# Nanobody variants against an Orenia MpsC domain protein

The target was the Na+-translocating membrane potential-generating system MpsC domain-containing protein from Orenia.

Target sequence: MKHEKMKIIKILDEILSLSFNNKADEIDIKIKVNQEQTIIKFKDNSLNLNKDRVEEIEEMLNIEKQPEVEEYYWELIGQNDYCDELSVVGLMIDKAIITYNPQEGLEVTLYRNNQE

Starting nanobody, numbered sequentially along the chain: QVQLVESGGSLVQPGGSLRLSCAASGRTFSVQNMGWFRQAPGKEREFVAAIRLSSGSTNYADSAKGRFTLSRDNTKNTVYLQMNSLKPDDTAVYYCAASLWKRIRSSEDKYEYWGQGTQVTVSS

Predicted structure:
């Protein structure tokens, strides 16, 4: 509930930054919100990722979710010491599915369960 | 893709012990939890236990608490279910399951990958 809109915006910000850094020029984002969760489906045409980079993305998105750290982060929002890091997204999501096809690009599906 | 292979199912007498193993292979980086479900004849498949691979934290169904111990060996991508004090009610096909969700859940729809199952029979 608290800061939920801003958390979703931060997730989108980090994922878009990933696409821009990978020189993608087509990006599709679909956000579904239901009673239990928010699902963000992200697809871009990043064709220059190697296998090591895709694994690194997957690892950062799959770090432990830590709601206590997540809330502490929002006390620090606006400080330059907290730069663009995909691991910040990992702290906020409950499930991530990452698929990369060198012919089609990167697909990321993120699940964030509703907080009370 | 993740493949799960169970082993260790057998016939044992009441009060006996049995150890089940489940080895994961494939894209195991994404797997967050592994665990066990079981299905007795004529019943719905039910949660037994699961372990968080990153921390080793475990959840047990009430029927398993105190009798079953779930452990992991991350170097082999394998989990083990040690079952002690077995009862006839423990007779079931035991399924290994793996989840991409960052929290252990007991609902089977939260598990994306499943093994073929191993039969455990407890009878005199």
């Amino acid at each position: 509930m608290k800061h939920e809109k801003m958390k979703i915006i931060k997730i989108l910000d980090e994922i878009l930054s990933l696409s821009f850094n990978n020189k993608a020029d087509e990006i599709d984002i679909k956000i579904k919100v239901n009673q239990e969760q928010t699902i963000i489906k992200f697809k871009d045409n990043s064709l220059n990722l190697n296998k090591d980079r895709v694994e690194e993305i997957e690892e950062m998105l799959n770090i432990e979710k830590q709601p206590e750290v997540e809330e502490y982060y929002w006390e620090l929002i606006g400080q330059n010491d907290y730069c663009d890091e995909l691991s910040v997204v990992g702290l906020m999501i409950d499930k991530a599915i990452i698929t990369y096809n060198p012919q089609e690009g990167l697909e990321v599906t993120l699940y964030r369960n509703n907080q009370e | 893709q993740v493949q799960l292979v169970e082993s260790g199912g057998s016939l044992v007498q009441p009060g006996g012990s049995l150890r089940l193993s489940c080895a994961a292979s494939g894209r195991t980086f994404s797997v967050q939890n592994m665990g066990w479900f079981r299905q007795a004849p004529g019943k719905e498949r039910e949660f037994v236990a699961a372990i968080r691979l990153s921390s080793g934290s475990t959840n047990y169904a009430d029927s398993a608490k105190g009798r079953f111990t779930l452990s992991r060996d991350n170097t082999k991508n394998t989990v083990y279910l040690q079952m002690n004090s077995l009862k006839p009610d423990d007779t079931a096909v035991y399924y290994c399951a793996a989840s991409l969700w960052k929290r252990i859940r007991s609902s089977e729809d939260k598990y994306e990958y499943w093994g073929q199952g191993t039969q455990v029979t407890v009878s005199s």

All structures and binding outcomes here came from computational prediction, not from measurement.

1. Histidine in place of Gln32 (CDR1), with arginine in place of Ser54 (CDR2), was predicted to be helpful. Gln32 had only grazed target Asn62, whereas histidine packed against it and formed a hydrogen bond. Arg54 traded serine's hydrogen bond with target Glu64 for one to the Asn62 backbone, and binder Ser30 gained bonds to target Glu58 and Asn62. The credit could not be divided, and this variant became the current lead.

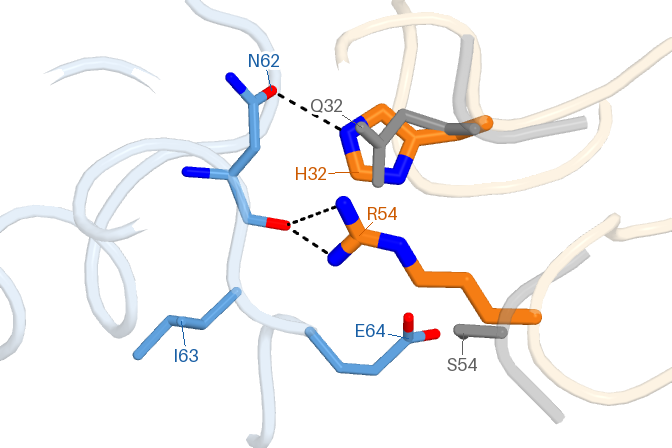
Histidine for Gln32 and arginine for Ser54 near target Asn62, Ile63 and Glu64, with old side chains gray, new ones orange and target residues blue. Here and below, any dashes link polar atoms that lie close in one sampled model; a bond that most other predictions lack is treated as absent in the text.

2. Glutamine in place of Arg105 (CDR3) was predicted to help, and was carried forward. Arginine had brushed target Asn113, and glutamine made no lasting contact. The benefit may have been indirect, since binder Arg103 gained a salt bridge to target Glu116.

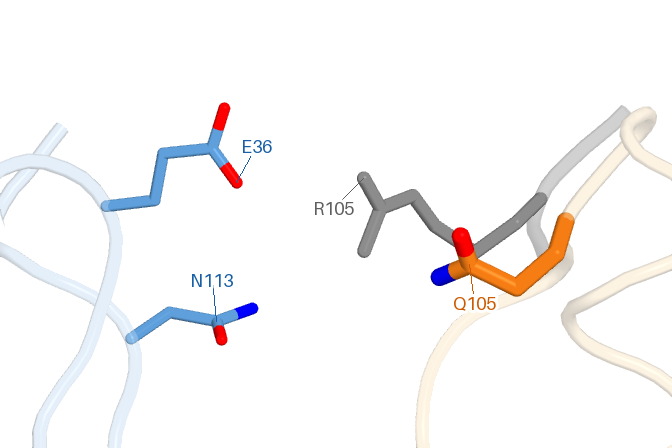
Glutamine for Arg105, with target Glu36 and Asn113.

3. Tyrosine in place of Phe29 (CDR1), with histidine in place of Lys102 (CDR3), was predicted to be very harmful. The nanobody could no longer be placed confidently. Phe29 had rested against target Glu55, Glu58 and Glu59, while Lys102 had hydrogen-bonded to the target backbone at Leu61, Ile63, Gly90 and Ile93. Histidine probably lacked lysine's reach, though tyrosine may have contributed.

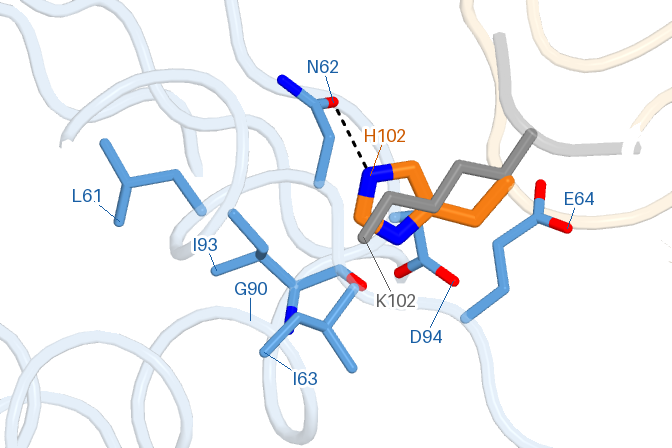
Histidine for Lys102, with target Leu61 to Glu64, Gly90, Ile93 and Asp94.

4. The prediction for phenylalanine in place of Arg52 (CDR2) and asparagine in place of Glu112 (CDR3) was one of severe harm. No reliable binding arrangement emerged. The old residues had formed salt bridges to target Glu64 and Lys95, respectively, which neutral side chains could not supply.

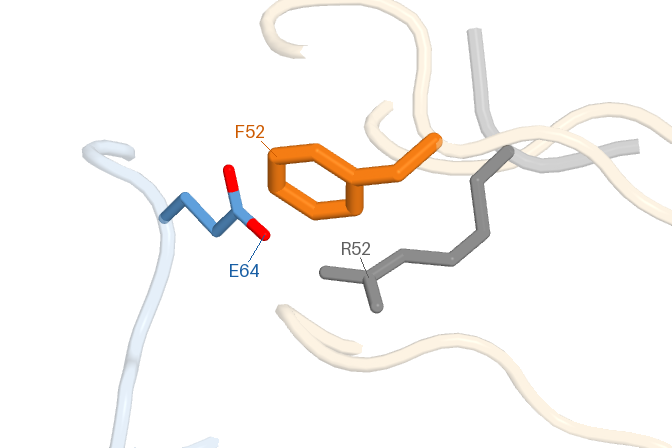
Phenylalanine for Arg52, beside target Glu64.

5. Valine in place of His32 and tyrosine in place of Arg52 were together predicted to do great harm. Valine, unable to hydrogen-bond through its side chain, hardly met target Asn62, and tyrosine merely leaned on target Glu64. Binder Ser55 gained a bond to Glu64, but Ser30 lost its bonds and Lys102 released the target Ile93 backbone. Weaker polar pairing was a plausible cause.

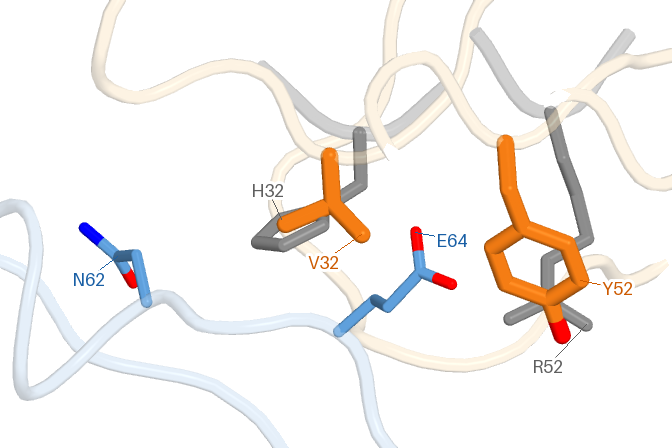
Valine for His32 and tyrosine for Arg52, with target Asn62 and Glu64.

6. In CDR3, aspartate in place of Trp101 and tyrosine in place of Lys102 were predicted to be highly harmful. The position of the nanobody became uncertain. Trp101 had covered target Asp94, Lys95 and Tyr111, so its broad ring disappeared along with lysine's backbone-binding amine. Either loss might have sufficed.

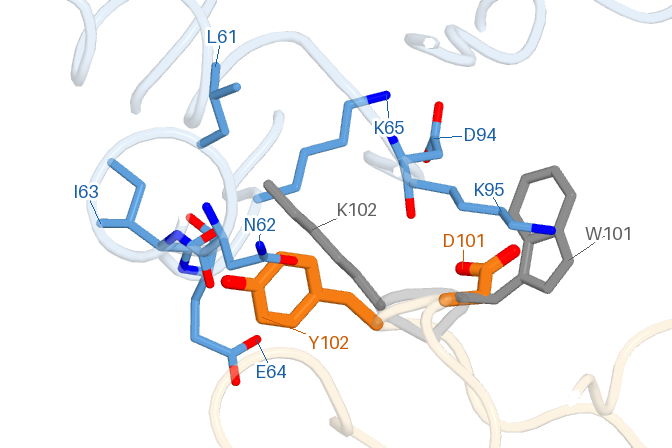
Aspartate for Trp101 and tyrosine for Lys102, laid onto the earlier design's pose near target Leu61 to Lys65, Asp94 and Lys95.

7. Leucine in place of Phe29, with aspartate in place of Glu112, was predicted to be helpful and gave the new current lead. Leucine packed against the same target glutamates, Glu55, Glu58 and Glu59. Aspartate kept the salt bridge to target Lys95 without glutamate's packing. Smaller side chains evidently sufficed, but the contacts did not explain the gain.

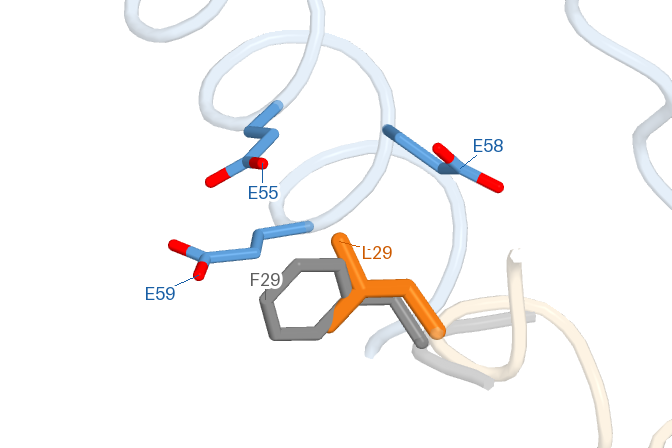
Leucine for Phe29, against target Glu55, Glu58 and Glu59.

8. Glutamine in place of Asp112 was predicted to be very harmful. The salt bridge to target Lys95 dwindled to a faint touch. As nothing else was replaced, this was good evidence that the position needed a negative charge.

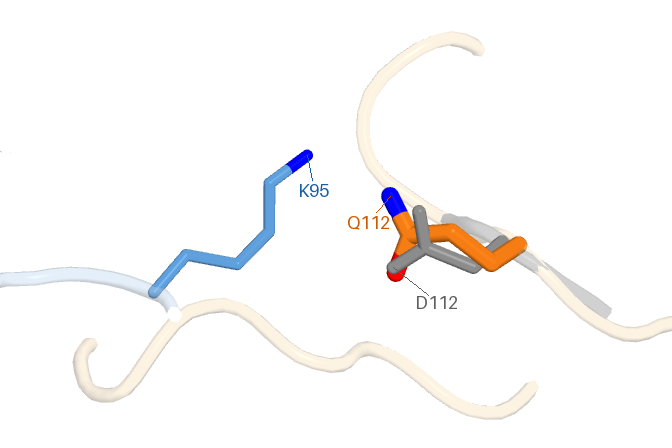
Glutamine for Asp112, beside target Lys95.

9. With proline in place of Leu100 (CDR3), the predicted harm was large. Proline still packed against target Lys95, but binder Leu29 left target Glu55 and Ser30 lost its hydrogen bonds. A change in CDR3 seemed to have shifted how CDR1 met the target.

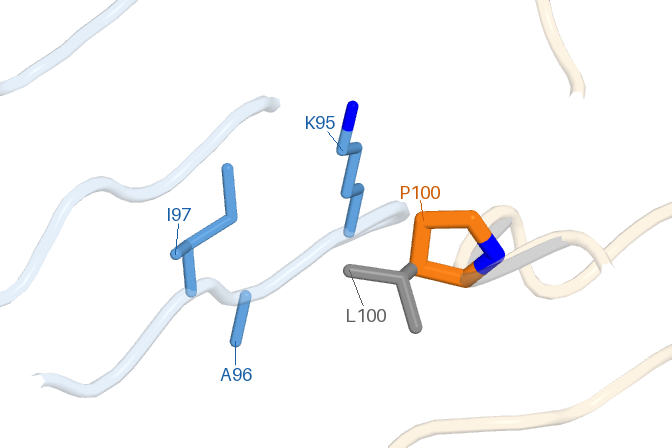
Proline for Leu100, with target Lys95, Ala96 and Ile97.

10. Tryptophan in place of Arg54 was predicted to be harmful. The ring lay against target Glu64, and arginine's hydrogen bond to the target Asn62 backbone vanished. Added packing apparently did not compensate for that bond, or for the positive charge beside an acidic surface.

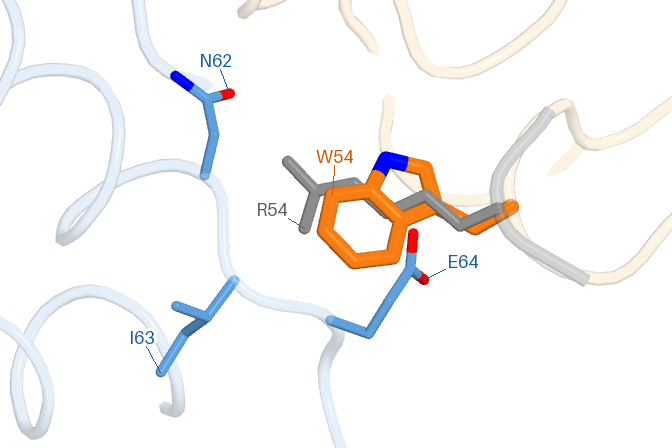
Tryptophan for Arg54, with target Asn62, Ile63 and Glu64.

11. Asparagine in place of Lys102 was predicted to harm binding greatly. It kept the backbone-to-backbone bond with target Asp94 and bonded to the target backbone at Ile63 and Lys65, but missed Leu61, Gly90 and Ile93. New contacts from binder Arg52 did not make up the difference. The site probably required a long side chain that could set a positive charge among backbone carbonyls.

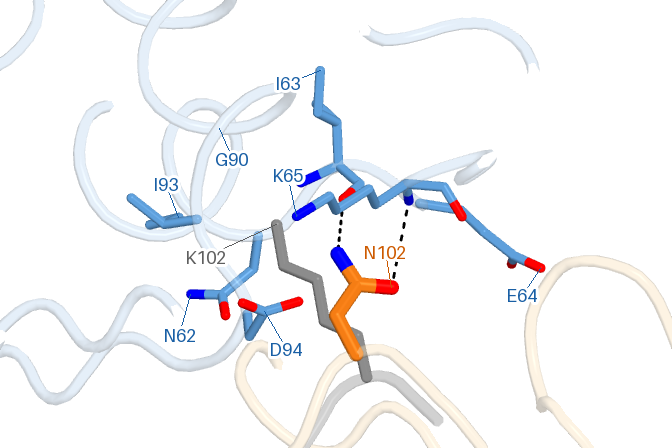
Asparagine for Lys102, with target Asn62 to Lys65, Gly90, Ile93 and Asp94.

12. For asparagine in place of Ser30 (CDR1), the predicted effect was strongly harmful. Asparagine preserved the hydrogen bonds to target Glu58 and Asn62 and added packing against Asn62. The contacts left the result unexplained, although crowding was possible.

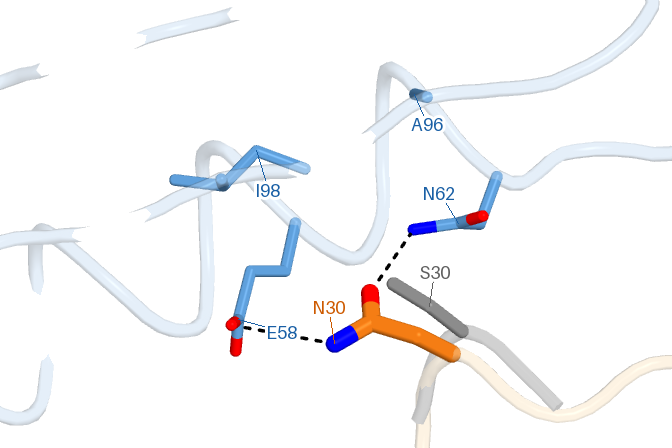
Asparagine for Ser30, with target Glu58, Asn62, Ala96 and Ile98.

13. Glutamine in place of His32, with asparagine in place of Leu100, was predicted to be very harmful. Each kept its predecessor's contacts, with target Asn62 and Lys95 respectively. Binder Arg54 gained a salt bridge to target Glu59, while Ser30 lost its bond to Asn62. Asparagine may have been too polar for leucine's packing role, but its effect was not isolated.

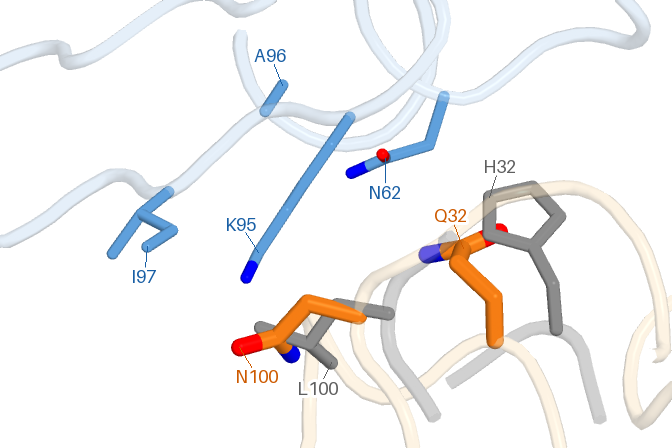
Glutamine for His32 and asparagine for Leu100, with target Asn62 and Lys95 to Ile97.

14. Threonine in place of Leu100 was predicted to do serious harm. It retained packing on target Lys95, added a hydrogen bond there and touched target Ile97. Yet binder Ser30 lost its bonds, as it had with proline, suggesting that local gains came at the expense of the fit of CDR1.

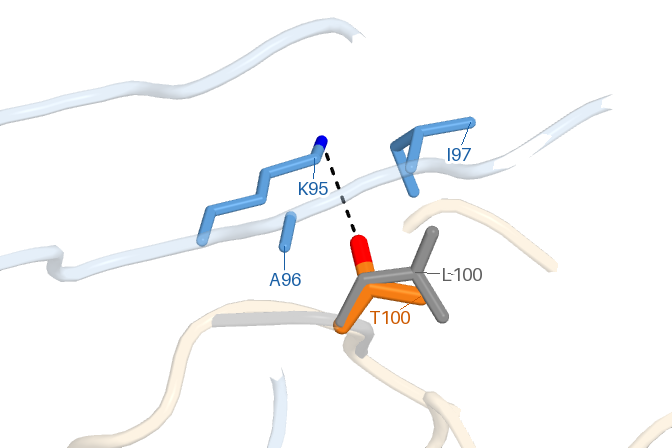
Threonine for Leu100, with target Lys95, Ala96 and Ile97.

15. Proline in place of Leu100, combined with glutamate in place of Asp112, was predicted to be highly harmful. The packing and the salt bridge at target Lys95 both survived, and binder Lys102 added packing on target Lys65. However, CDR1 lost the same contacts as in variant 9, so proline was the likelier cause.

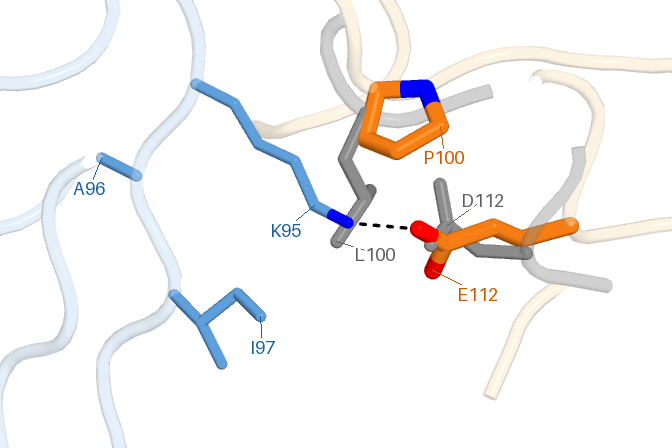
Proline for Leu100 and glutamate for Asp112, with target Lys95 to Ile97.

16. Glycine in place of Ser30 and isoleucine in place of Arg54 were predicted to be harmful as a pair. Glycine only skimmed target Glu58 and Asn62, isoleucine found no stable partner, and binder Leu29 slipped off target Glu55. Both replacements removed hydrogen-bonding side chains, which probably accounted for the decline.

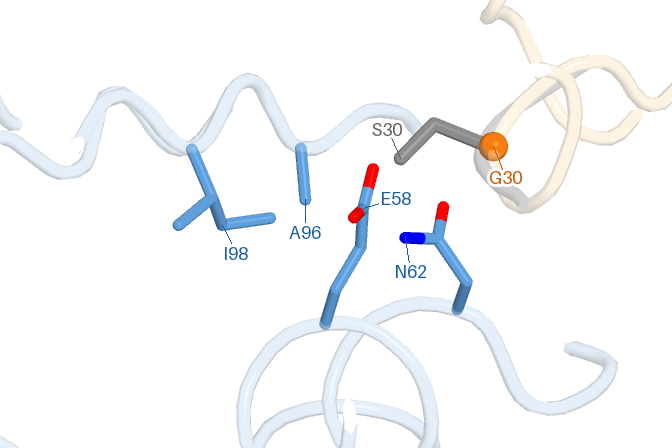
Glycine for Ser30, with target Glu58, Asn62, Ala96 and Ile98.

17. Tryptophan in place of Arg27 (CDR1), with histidine in place of Arg52, was predicted to be harmless, though no improvement, so the current lead stayed. Tryptophan gave up arginine's salt bridge to target Glu58 and its bond to the target Ile98 backbone. Histidine held target Glu64 by a hydrogen bond instead of a salt bridge. Binder Ser30 added a backbone bond to Glu58, while Leu29 left target Glu55. Neither arginine appeared indispensable.

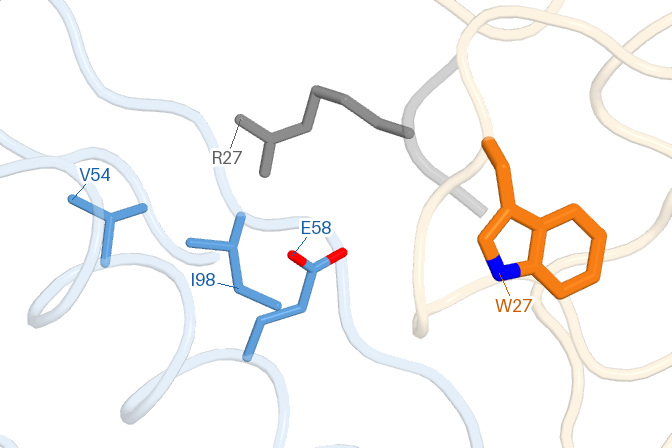
Tryptophan for Arg27, with target Val54, Glu58 and Ile98.

18. Great harm was predicted for arginine in place of Leu29 with isoleucine in place of Leu100. Arginine exchanged packing across target Glu55, Glu58 and Glu59 for a salt bridge to Glu55. Isoleucine packed on target Lys95 and also Ile97. Lost nonpolar cover at position 29 or altered branching at position 100 could have been responsible.

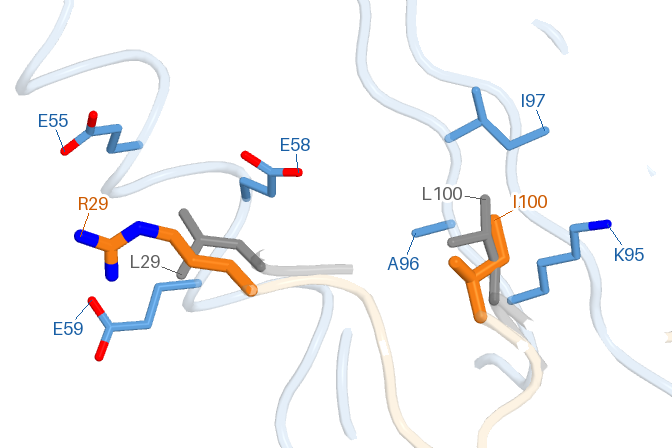
Arginine for Leu29 and isoleucine for Leu100, with target Glu55, Glu58, Glu59 and Lys95 to Ile97.

19. Lysine in place of Arg27 and isoleucine in place of Leu29 were predicted to be harmful. Lysine preserved arginine's bonds and added packing on target Glu58. Isoleucine no longer reached target Glu55, and binder Ser30 lost its bond to Glu58. This hinted at a poorer shape at position 29, although the replacements were not separated.

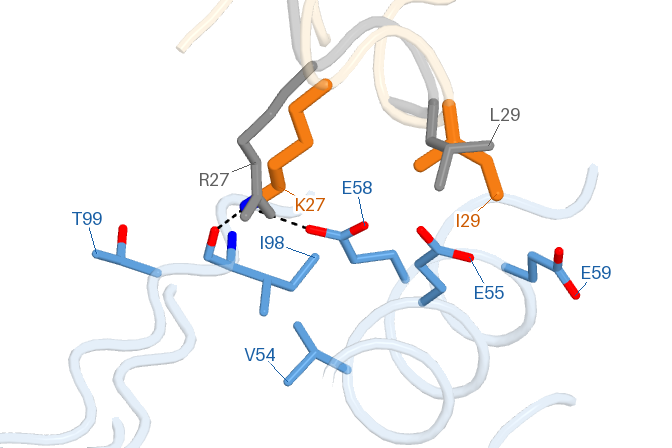
Lysine for Arg27 and isoleucine for Leu29, with target Val54, Glu55, Glu58, Glu59 and Ile98.

The best design was variant 7, which carried Leu29, His32, Arg54, Gln105 and Asp112. It was predicted to bind far better than the starting nanobody, with a confidently modelled interface.

Final sequence: QVQLVESGGSLVQPGGSLRLSCAASGRTLSVHNMGWFRQAPGKEREFVAAIRLRSGSTNYADSAKGRFTLSRDNTKNTVYLQMNSLKPDDTAVYYCAASLWKRIQSSEDKYDYWGQGTQVTVSS

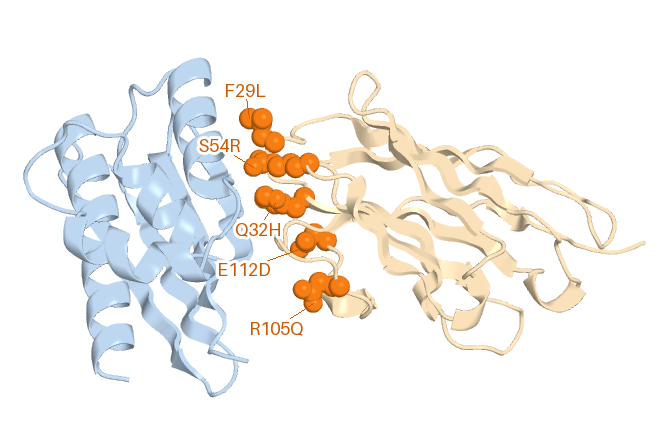
The final complex, with the target pale blue, the binder pale orange and side chains that differ from the start as orange spheres.

Against this target, the predictions favored a CDR3 with Lys102 reaching the target backbone at Leu61, Ile63, Gly90 and Ile93, and with Leu100 and an acidic residue at 112 engaging target Lys95. Binder Trp101 covered target Asp94, Lys95 and Tyr111, though it was never replaced alone. Along the target's acidic helix, they favored leucine packing at binder position 29 and a small hydrogen-bonding serine at 30. Hydrogen-bond donors at binder positions 32, 52 and 54 suited target Asn62 and Glu64, while Arg27 appeared replaceable. The predictions argued against shortening Lys102, neutralizing Asp112, replacing Leu100 or putting hydrophobic residues at 54. Extra local contacts were no assurance of benefit, particularly when CDR1 lost its hold on target Glu58 and Asn62.